# Substitutions in an antibody Fv modelled against an Rrf2 family regulator

The target is a bacterial transcriptional regulator of the Rrf2 family, and the binder is an antibody Fv.

Target sequence: MKLITRNTDYAMRALCYIARQTKESVSAAEMVAALKIPRPFLRKILQILSGEGLLKSTKGQGGGFSLSSPKEKIFLTDLIRIFQSTIQLNECIFKKKICPNRSTCALKKEIDGIEQEVLGRLGRINIASLLKNGKAVSTRDKK

Starting Fv: VH: DVQLQESGPSLVKPSQTLSLTCSVTGDSITNQWWSWIRKFPGNRLEYMGYVDAKGRTVYNPSLKSRISITRDTSKNQYYLDLNSVTTEDTATYYCANDSLDYWGQGTLVTVSA VL: DIVLTQSPATLSVTPGNSVSLSCRASQSVDDLLHWYQQKSHESPRLLIKYANELQSGIPSRFSGSGSGTDFTLSINSVETEDFGMYFCQQSNGRTSTFGGGTKLEIK

Modelled complex:
């Protein structure tokens, strides 16, 4: 089962990296080095994100990127829409028309409920929530 | 520095459309997301909605059938239209970036016959 | 909608004393809770972002704490310039809501 494609994952990681930085903009070269994403893929992803209005690009040598919106307004479902067109949970988790039996109709009902819960949770994931979870895990408060 | 300024009529009659302009200087409106907020006479603030960097909009559900937020990138302005106003729409209207750290000075709009 | 309830509605304080203002959310907003000050005839001013991030240019006597549903704005040694309205705002979702405000006034 695959909820998120490579491009969606790379986009999410790039946006989280940019959102963590205290400086005004982040270069593509810096992100290549930090994220270990191949430069051609990262460049394409950054161009798509900028074209979708999620990133602002800064002119000049090397260039740079910053978020166009508050980090909590950039949702995972937005990225799935941009890079995957649709959420393919039904086709990734379960085959179409598992069985026409009455018992498989009851199972399909339970599976539809699970899918609705997954879609609901995905719809609440944004850059801010991912940064919070990452901070809680890394906890770099050594004093 | 980003600066925002609201402009428009200070008096609107009931059932008409309230129309306001926000003029943005110091940055292109295509570089951020922009919102409208209003403050009622009792000091209650209401988030009305936003327009994103590509012109897509999201509205407060309580206003969804009456509100429209648009922009003109060539003038670096974005707009609020609120249809079918009543006296309950009397408020000070603010434009702001959607991070809500840059605000206009606010404009009082009174809805009365 | 996520309802933010601020208490008290009015808080009278002698300058030099410290105060705490409460904001409670009807459901968890994680740390997506922000604090604003608004003085008469002025626009709101952002004080604290993400529950506890003091904004540039805001005096260090302001601090924020809390997560989930319970949040506090603290003002250590209130100065006369601090009197006015204080609002919390949550951004957990595509649209935001604000609290009803706390008026901070001279005792």

The site comprises helical residues S50–E52, K71–K73, T77, D78, R81 and K132, strand residue K56, and loop residues G53, L54, S68–P70 and F75. Target residues carry no prefix, whereas H: and L: mark the Fv's heavy and light chains. Numbering is sequential along each chain.

All structures and binding outcomes here are computed, not measured. Each candidate is built on and compared with the current lead, initially the starting Fv.

## 1. H:N31G/H:Q32E/L:H34K

In CDR-H1, H:N31 grazes K56 and S68, and H:Q32 grazes S68. L:H34 in CDR-L1 lightly contacts E72. According to the structural model, the substitutions decrease binding. The candidate cannot be placed reliably on the target, and the cause remains unresolved.

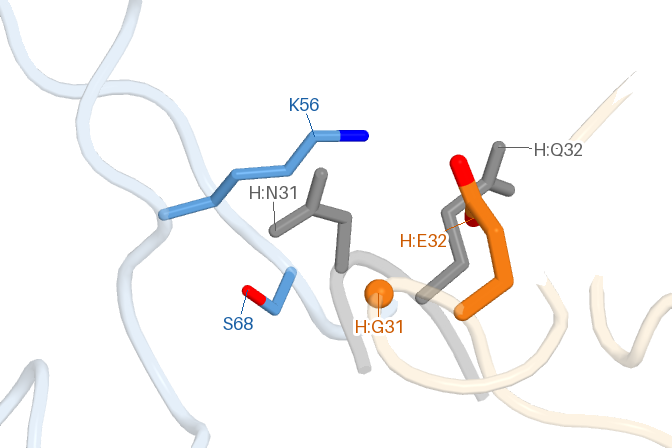
H:N31G/H:Q32E is shown with K56 and S68, with old side chains gray, new ones orange and target residues blue, as in all close-ups. The close-ups each come from a single predicted structure, whose polar contacts are dashed; a bond that most other predictions lack is treated as absent in the text.

## 2. H:N31R/H:Q32E/L:S96A

The same lightly engaged CDR-H1 pair changes along with L:S96, a CDR-L3 residue without stable target contact. This variant is predicted to bind worse, and its placement is also uncertain. Both candidates so far contain H:Q32E, but neither isolates it.

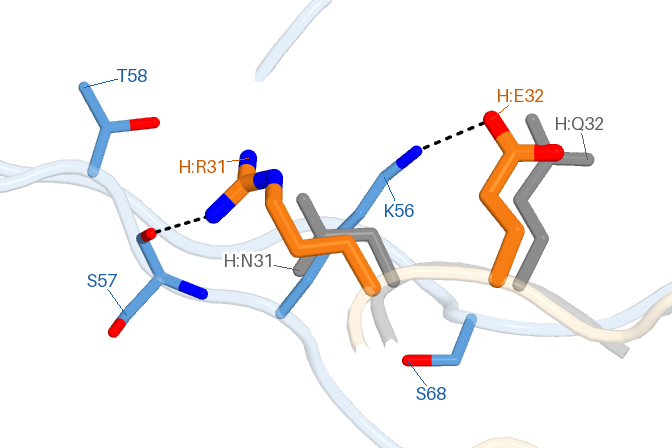
H:N31R/H:Q32E is shown with K56, S57, T58 and S68.

## 3. H:W33T

H:W33 in CDR-H1 hydrogen-bonds to the G53 backbone and rests against L54, S68, S69 and K73. The computed effect of threonine is unfavorable for binding. No dependable complex emerges, probably because this small side chain cannot cover the surface that the indole spans.

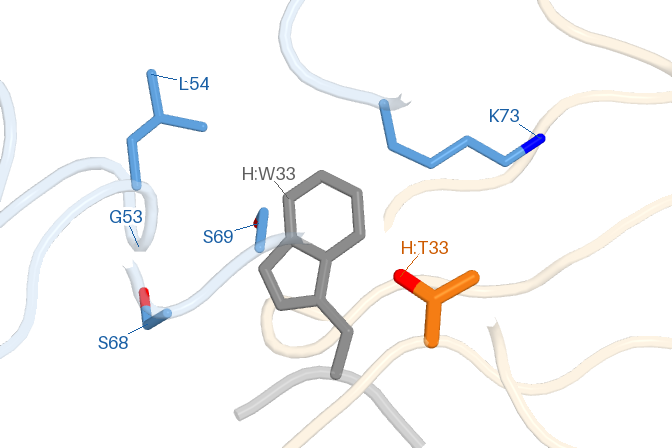
H:W33T is shown with G53, L54, S68, S69 and K73.

## 4. H:N31G/L:G93A

H:N31 sits at the edge of K56 and S68, while L:G93 in CDR-L3 brushes K73 and F75. The pair impairs predicted binding and leaves the docking unresolved. Exchanges to or from glycine alter backbone freedom, so either loop could be disturbed.

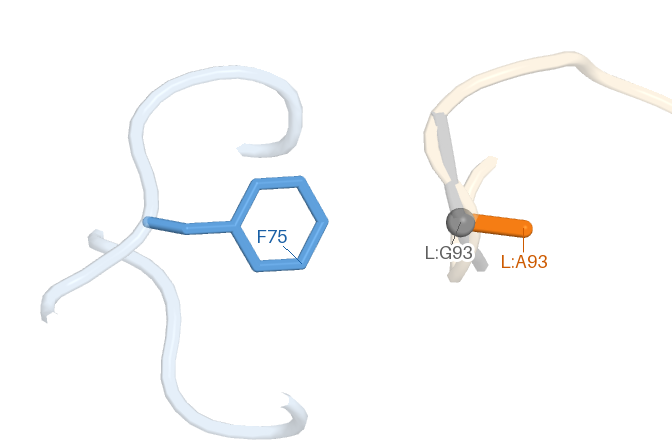
L:G93A is shown with F75.

## 5. H:D98F/L:R94M

H:D98 in CDR-H3 contacts P70 and forms a salt bridge with K73. L:R94 in CDR-L3 pairs with D78, lies against F75 and hydrogen-bonds to K73 through its own backbone. According to the model, the substitutions decrease binding, with no trustworthy arrangement found. Neither hydrophobic replacement can form a salt bridge, a plausible cost that cannot be apportioned between them.

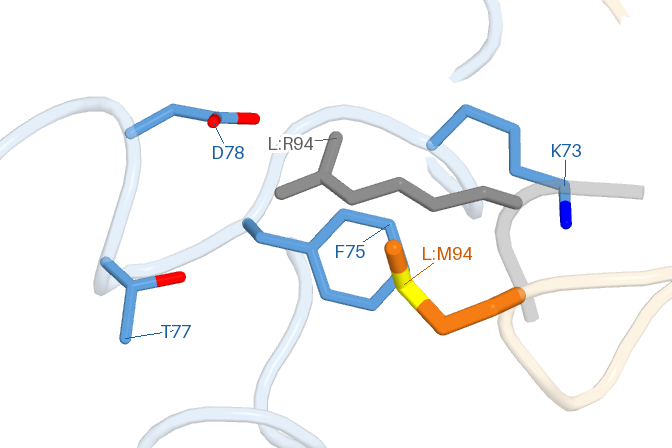
L:R94M is shown with K73, F75, T77 and D78.

## 6. L:G93W

L:G93, marginally in contact with K73 and F75, now changes alone. The tryptophan variant is expected to bind worse and has no well-defined placement. Since alanine here also appears in a weaker candidate, the loop may need glycine's flexibility or small size.

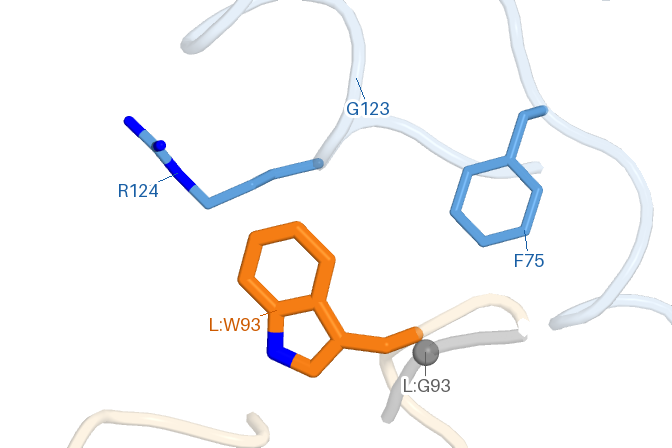
L:G93W is shown with F75, G123 and R124.

## 7. H:W33Q

Glutamine replaces the indole that bonds to G53 and covers L54, S68, S69 and K73. The predicted effect is unfavorable, and the complex is again uncertain. Glutamine can donate hydrogen bonds, so this result and the threonine one suggest that polarity cannot stand in for the broad ring.

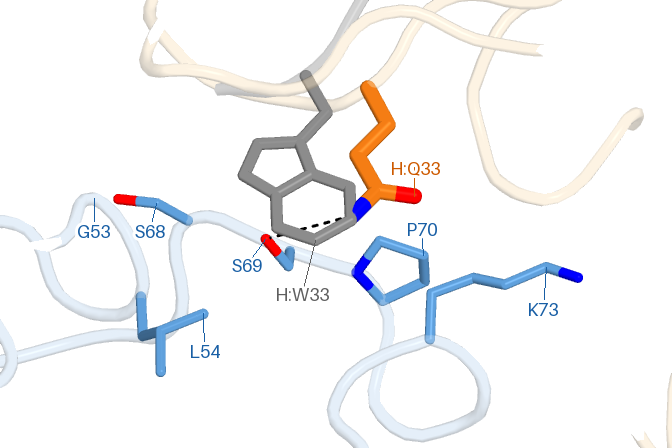
H:W33Q is shown with G53, L54, S68, S69, P70 and K73.

## 8. L:D30E/L:G93D

L:D30 in CDR-L1 packs and forms a salt bridge with K132, and L:G93 borders K73 and F75. Together the substitutions impair modelled binding, without yielding a reliable structure. Glutamate preserves the charge, making loss of the glycine a reasonable suspect, although the longer acid may also matter.

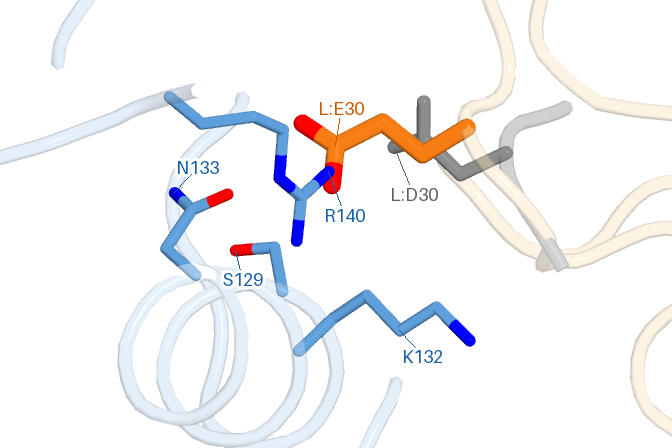
L:D30E is shown with S129, K132, N133 and R140.

## 9. H:Q32Y/H:S99G

H:Q32 only skims S68, as H:S99 in CDR-H3 does P70. According to the structural model, the pair increases binding, and both substitutions enter the current lead.

H:Y32 packs against and hydrogen-bonds to K56, while H:G99 stays in faint contact with P70. The Fv shifts on the target, and H:K54 loses its packing against G53. Tyrosine plausibly suits K56 by offering a ring to its aliphatic stem and a hydroxyl for bonding, but the glycine may contribute too.

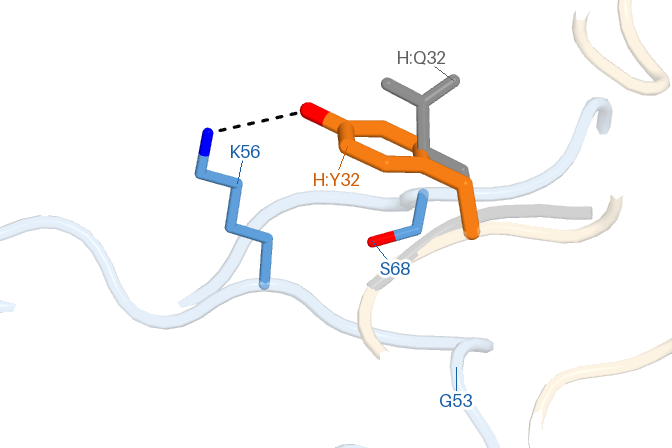
H:Q32Y is shown with G53, K56 and S68, with the old binder overlaid on the new pose.

## 10. H:W33Y/L:L32V/L:S96A

In the current lead, H:W33 rests on L54, L:L32 in CDR-L1 rests on E72 and A128, and L:S96 has no persistent contact. This variant is predicted to bind far worse and cannot be docked with confidence. Tyrosine may fail to reproduce tryptophan's shape, consistent with the other replacements there, but the light-chain substitutions could share the cost.

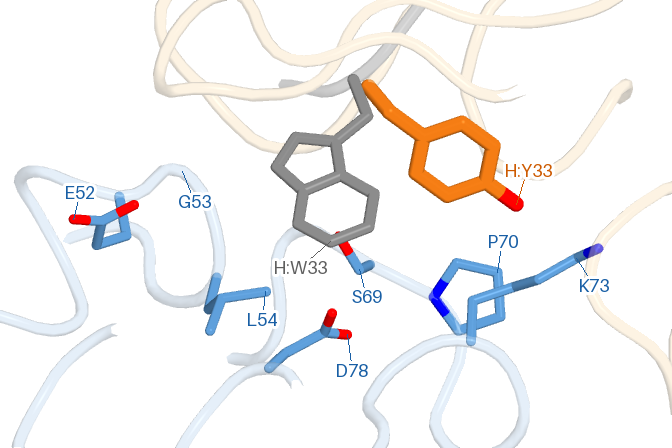
H:W33Y is shown with E52, G53, L54, S69, P70, K73 and D78, with the variant overlaid on the earlier design's pose.

## 11. H:R56Q/H:V58Y/L:E53K

H:R56 in CDR-H2 forms a salt bridge with E52 but lies near the equally positive R81. Neither its neighbor H:V58 nor L:E53 in CDR-L2 contacts the target steadily. The computed effect is favorable, and all three substitutions join the current lead.

H:Q56 packs against R81, H:Y58 grazes D78 and R81, and L:K53 remains unengaged. Elsewhere, H:T30 gains a backbone-to-backbone hydrogen bond with G53, H:W33 reaches D78, and the acidic H:D52 comes close to D78. Relief of repulsion at R81 may outweigh the lost salt bridge, though no substitution is tested alone.

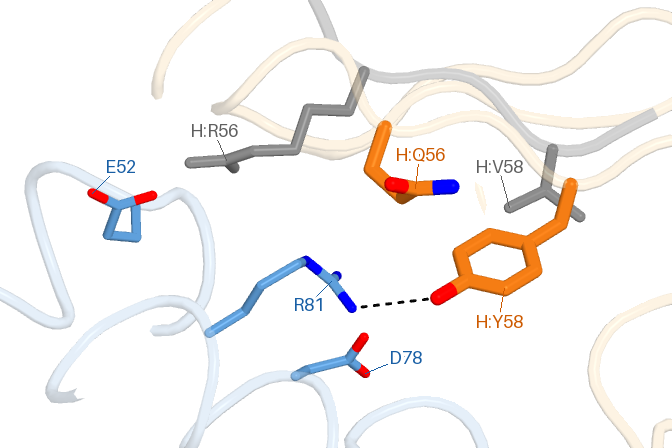
H:R56Q/H:V58Y is shown with E52, D78 and R81.

## 12. H:T30I/L:Y50F/L:S91N

H:T30 in CDR-H1 makes the backbone bond to G53. L:Y50 in CDR-L2 and L:S91 in CDR-L3 both pack against and hydrogen-bond to E72, with the tyrosine also touching K71. The combination impairs predicted binding.

H:I30 merely brushes G51–G53, and L:F50 retains only K71. L:N91 keeps the E72 contacts and adds K73. H:N31 and H:Y32 lose contacts with S68. The gains, H:D98 pairing with K73, L:L32 touching A128 and L:H34 bonding to E72, apparently do not compensate. Loss of the tyrosine hydroxyl and loosening of CDR-H1 are both plausible causes.

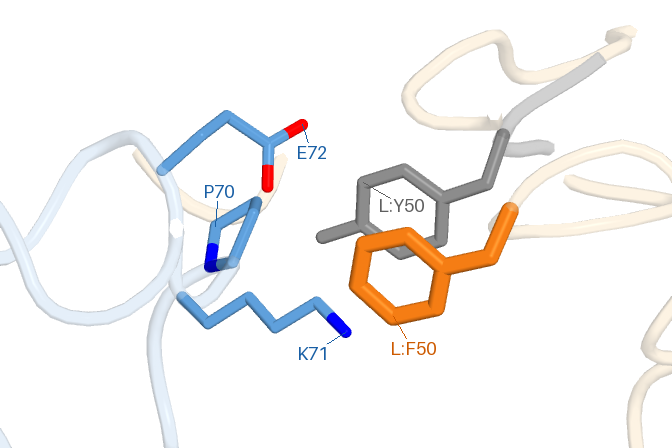
L:Y50F is shown with P70, K71 and E72.

## 13. L:N92Q

L:N92 in CDR-L3 has no lasting target contact. According to the model, glutamine leaves binding essentially unaffected, so the current lead stands. The longer amide also stays unengaged, which probably explains the tolerance, and a new backbone hydrogen bond from L:G93 to K73 brings no evident benefit.

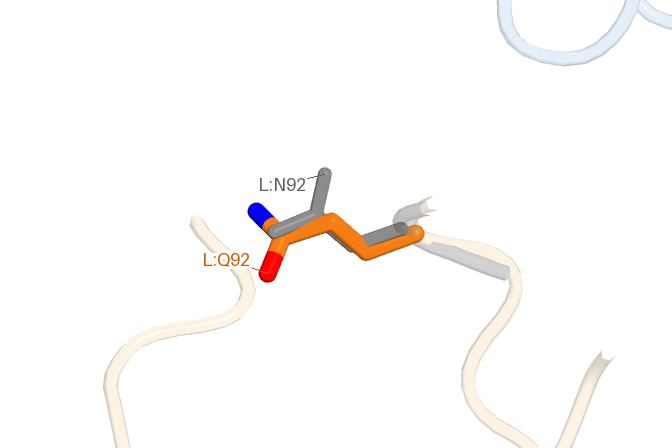
L:N92Q is shown with no target residue near enough to draw.

## 14. H:Y32H/H:Q56E

H:Y32 hydrogen-bonds to K56 and lies against S68, while H:Q56 packs against R81. This variant is expected to bind worse. H:H32 bonds to S68 instead of K56, and the backbone bond between H:T30 and G53 disappears. H:E56 still contacts R81 but forms no salt bridge. The shorter histidine may fail to reach K56, and the added acid may be poorly suited to a patch that includes E52 and D78.

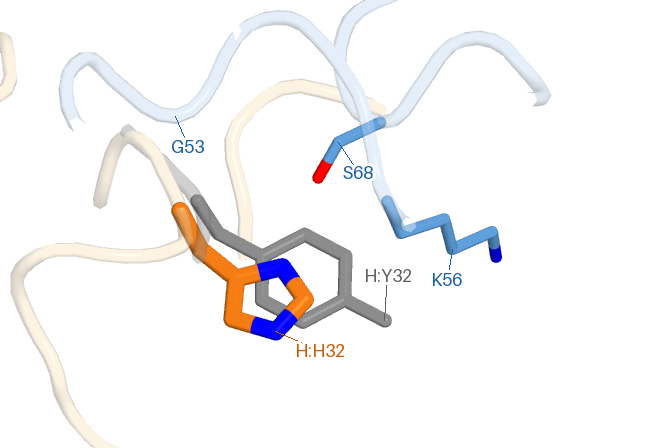
H:Y32H is shown with G53, K56 and S68.

## 15. H:D52Q

H:D52 in CDR-H2 forms a salt bridge with R81 but sits near the like-charged D78. The predicted effect of glutamine is strongly favorable, and this candidate becomes the current lead.

H:Q52 hydrogen-bonds to both D78 and R81. Its neutral amide can donate to the acid and accept from the arginine, probably removing repulsion while keeping a polar link. The gain comes despite lost contacts between H:T30 and G53, H:W33 and D78, and H:K54 and I82.

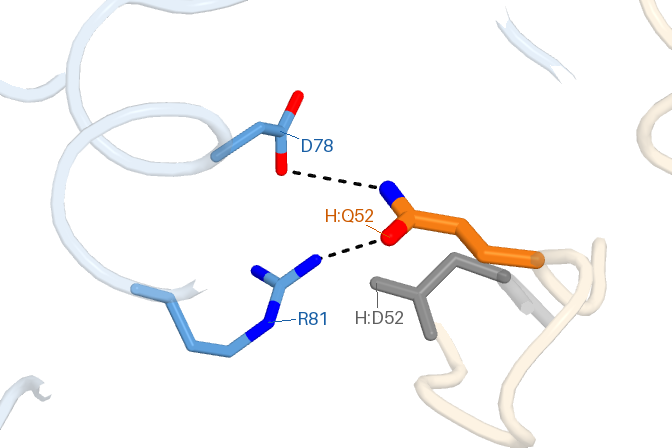
H:D52Q is shown with D78 and R81.

## What the predictions favor

The best design carries H:Q32Y/H:D52Q/H:R56Q/H:V58Y/H:S99G/L:E53K. It is predicted to bind far better than the starting Fv, with a confidently modelled interface.

Final Fv: VH: DVQLQESGPSLVKPSQTLSLTCSVTGDSITNYWWSWIRKFPGNRLEYMGYVQAKGQTYYNPSLKSRISITRDTSKNQYYLDLNSVTTEDTATYYCANDGLDYWGQGTLVTVSA VL: DIVLTQSPATLSVTPGNSVSLSCRASQSVDDLLHWYQQKSHESPRLLIKYANKLQSGIPSRFSGSGSGTDFTLSINSVETEDFGMYFCQQSNGRTSTFGGGTKLEIK

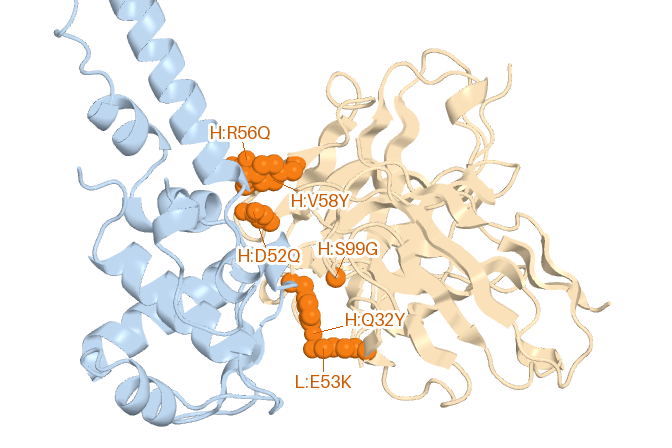
The whole final complex is shown with the target pale blue, the binder pale orange and side chains differing from the start as orange spheres.

At the mixed-charge patch of E52, D78 and R81, the predictions favor neutral amides, as in H:Q52 and, with less direct evidence, H:Q56. They favor the broad indole of H:W33 over G53, L54 and S69, and the ring and hydroxyl of H:Y32 beside K56. H:D27 also pairs with K56, and H:D98 now bonds to S69.

On the light chain, the modelled interface relies on the hydroxyls of L:Y50 and L:S91 and the packing of L:L32 at E72. It also uses an acid at L:D30 for K132 and a long cation at L:R94 for F75, T77 and D78. These preferences are less certain, because the positions change only in combinations.

The predictions argue against shrinking H:W33, adding a side chain at L:G93, or placing a charge where it pairs with one target residue while repelling another.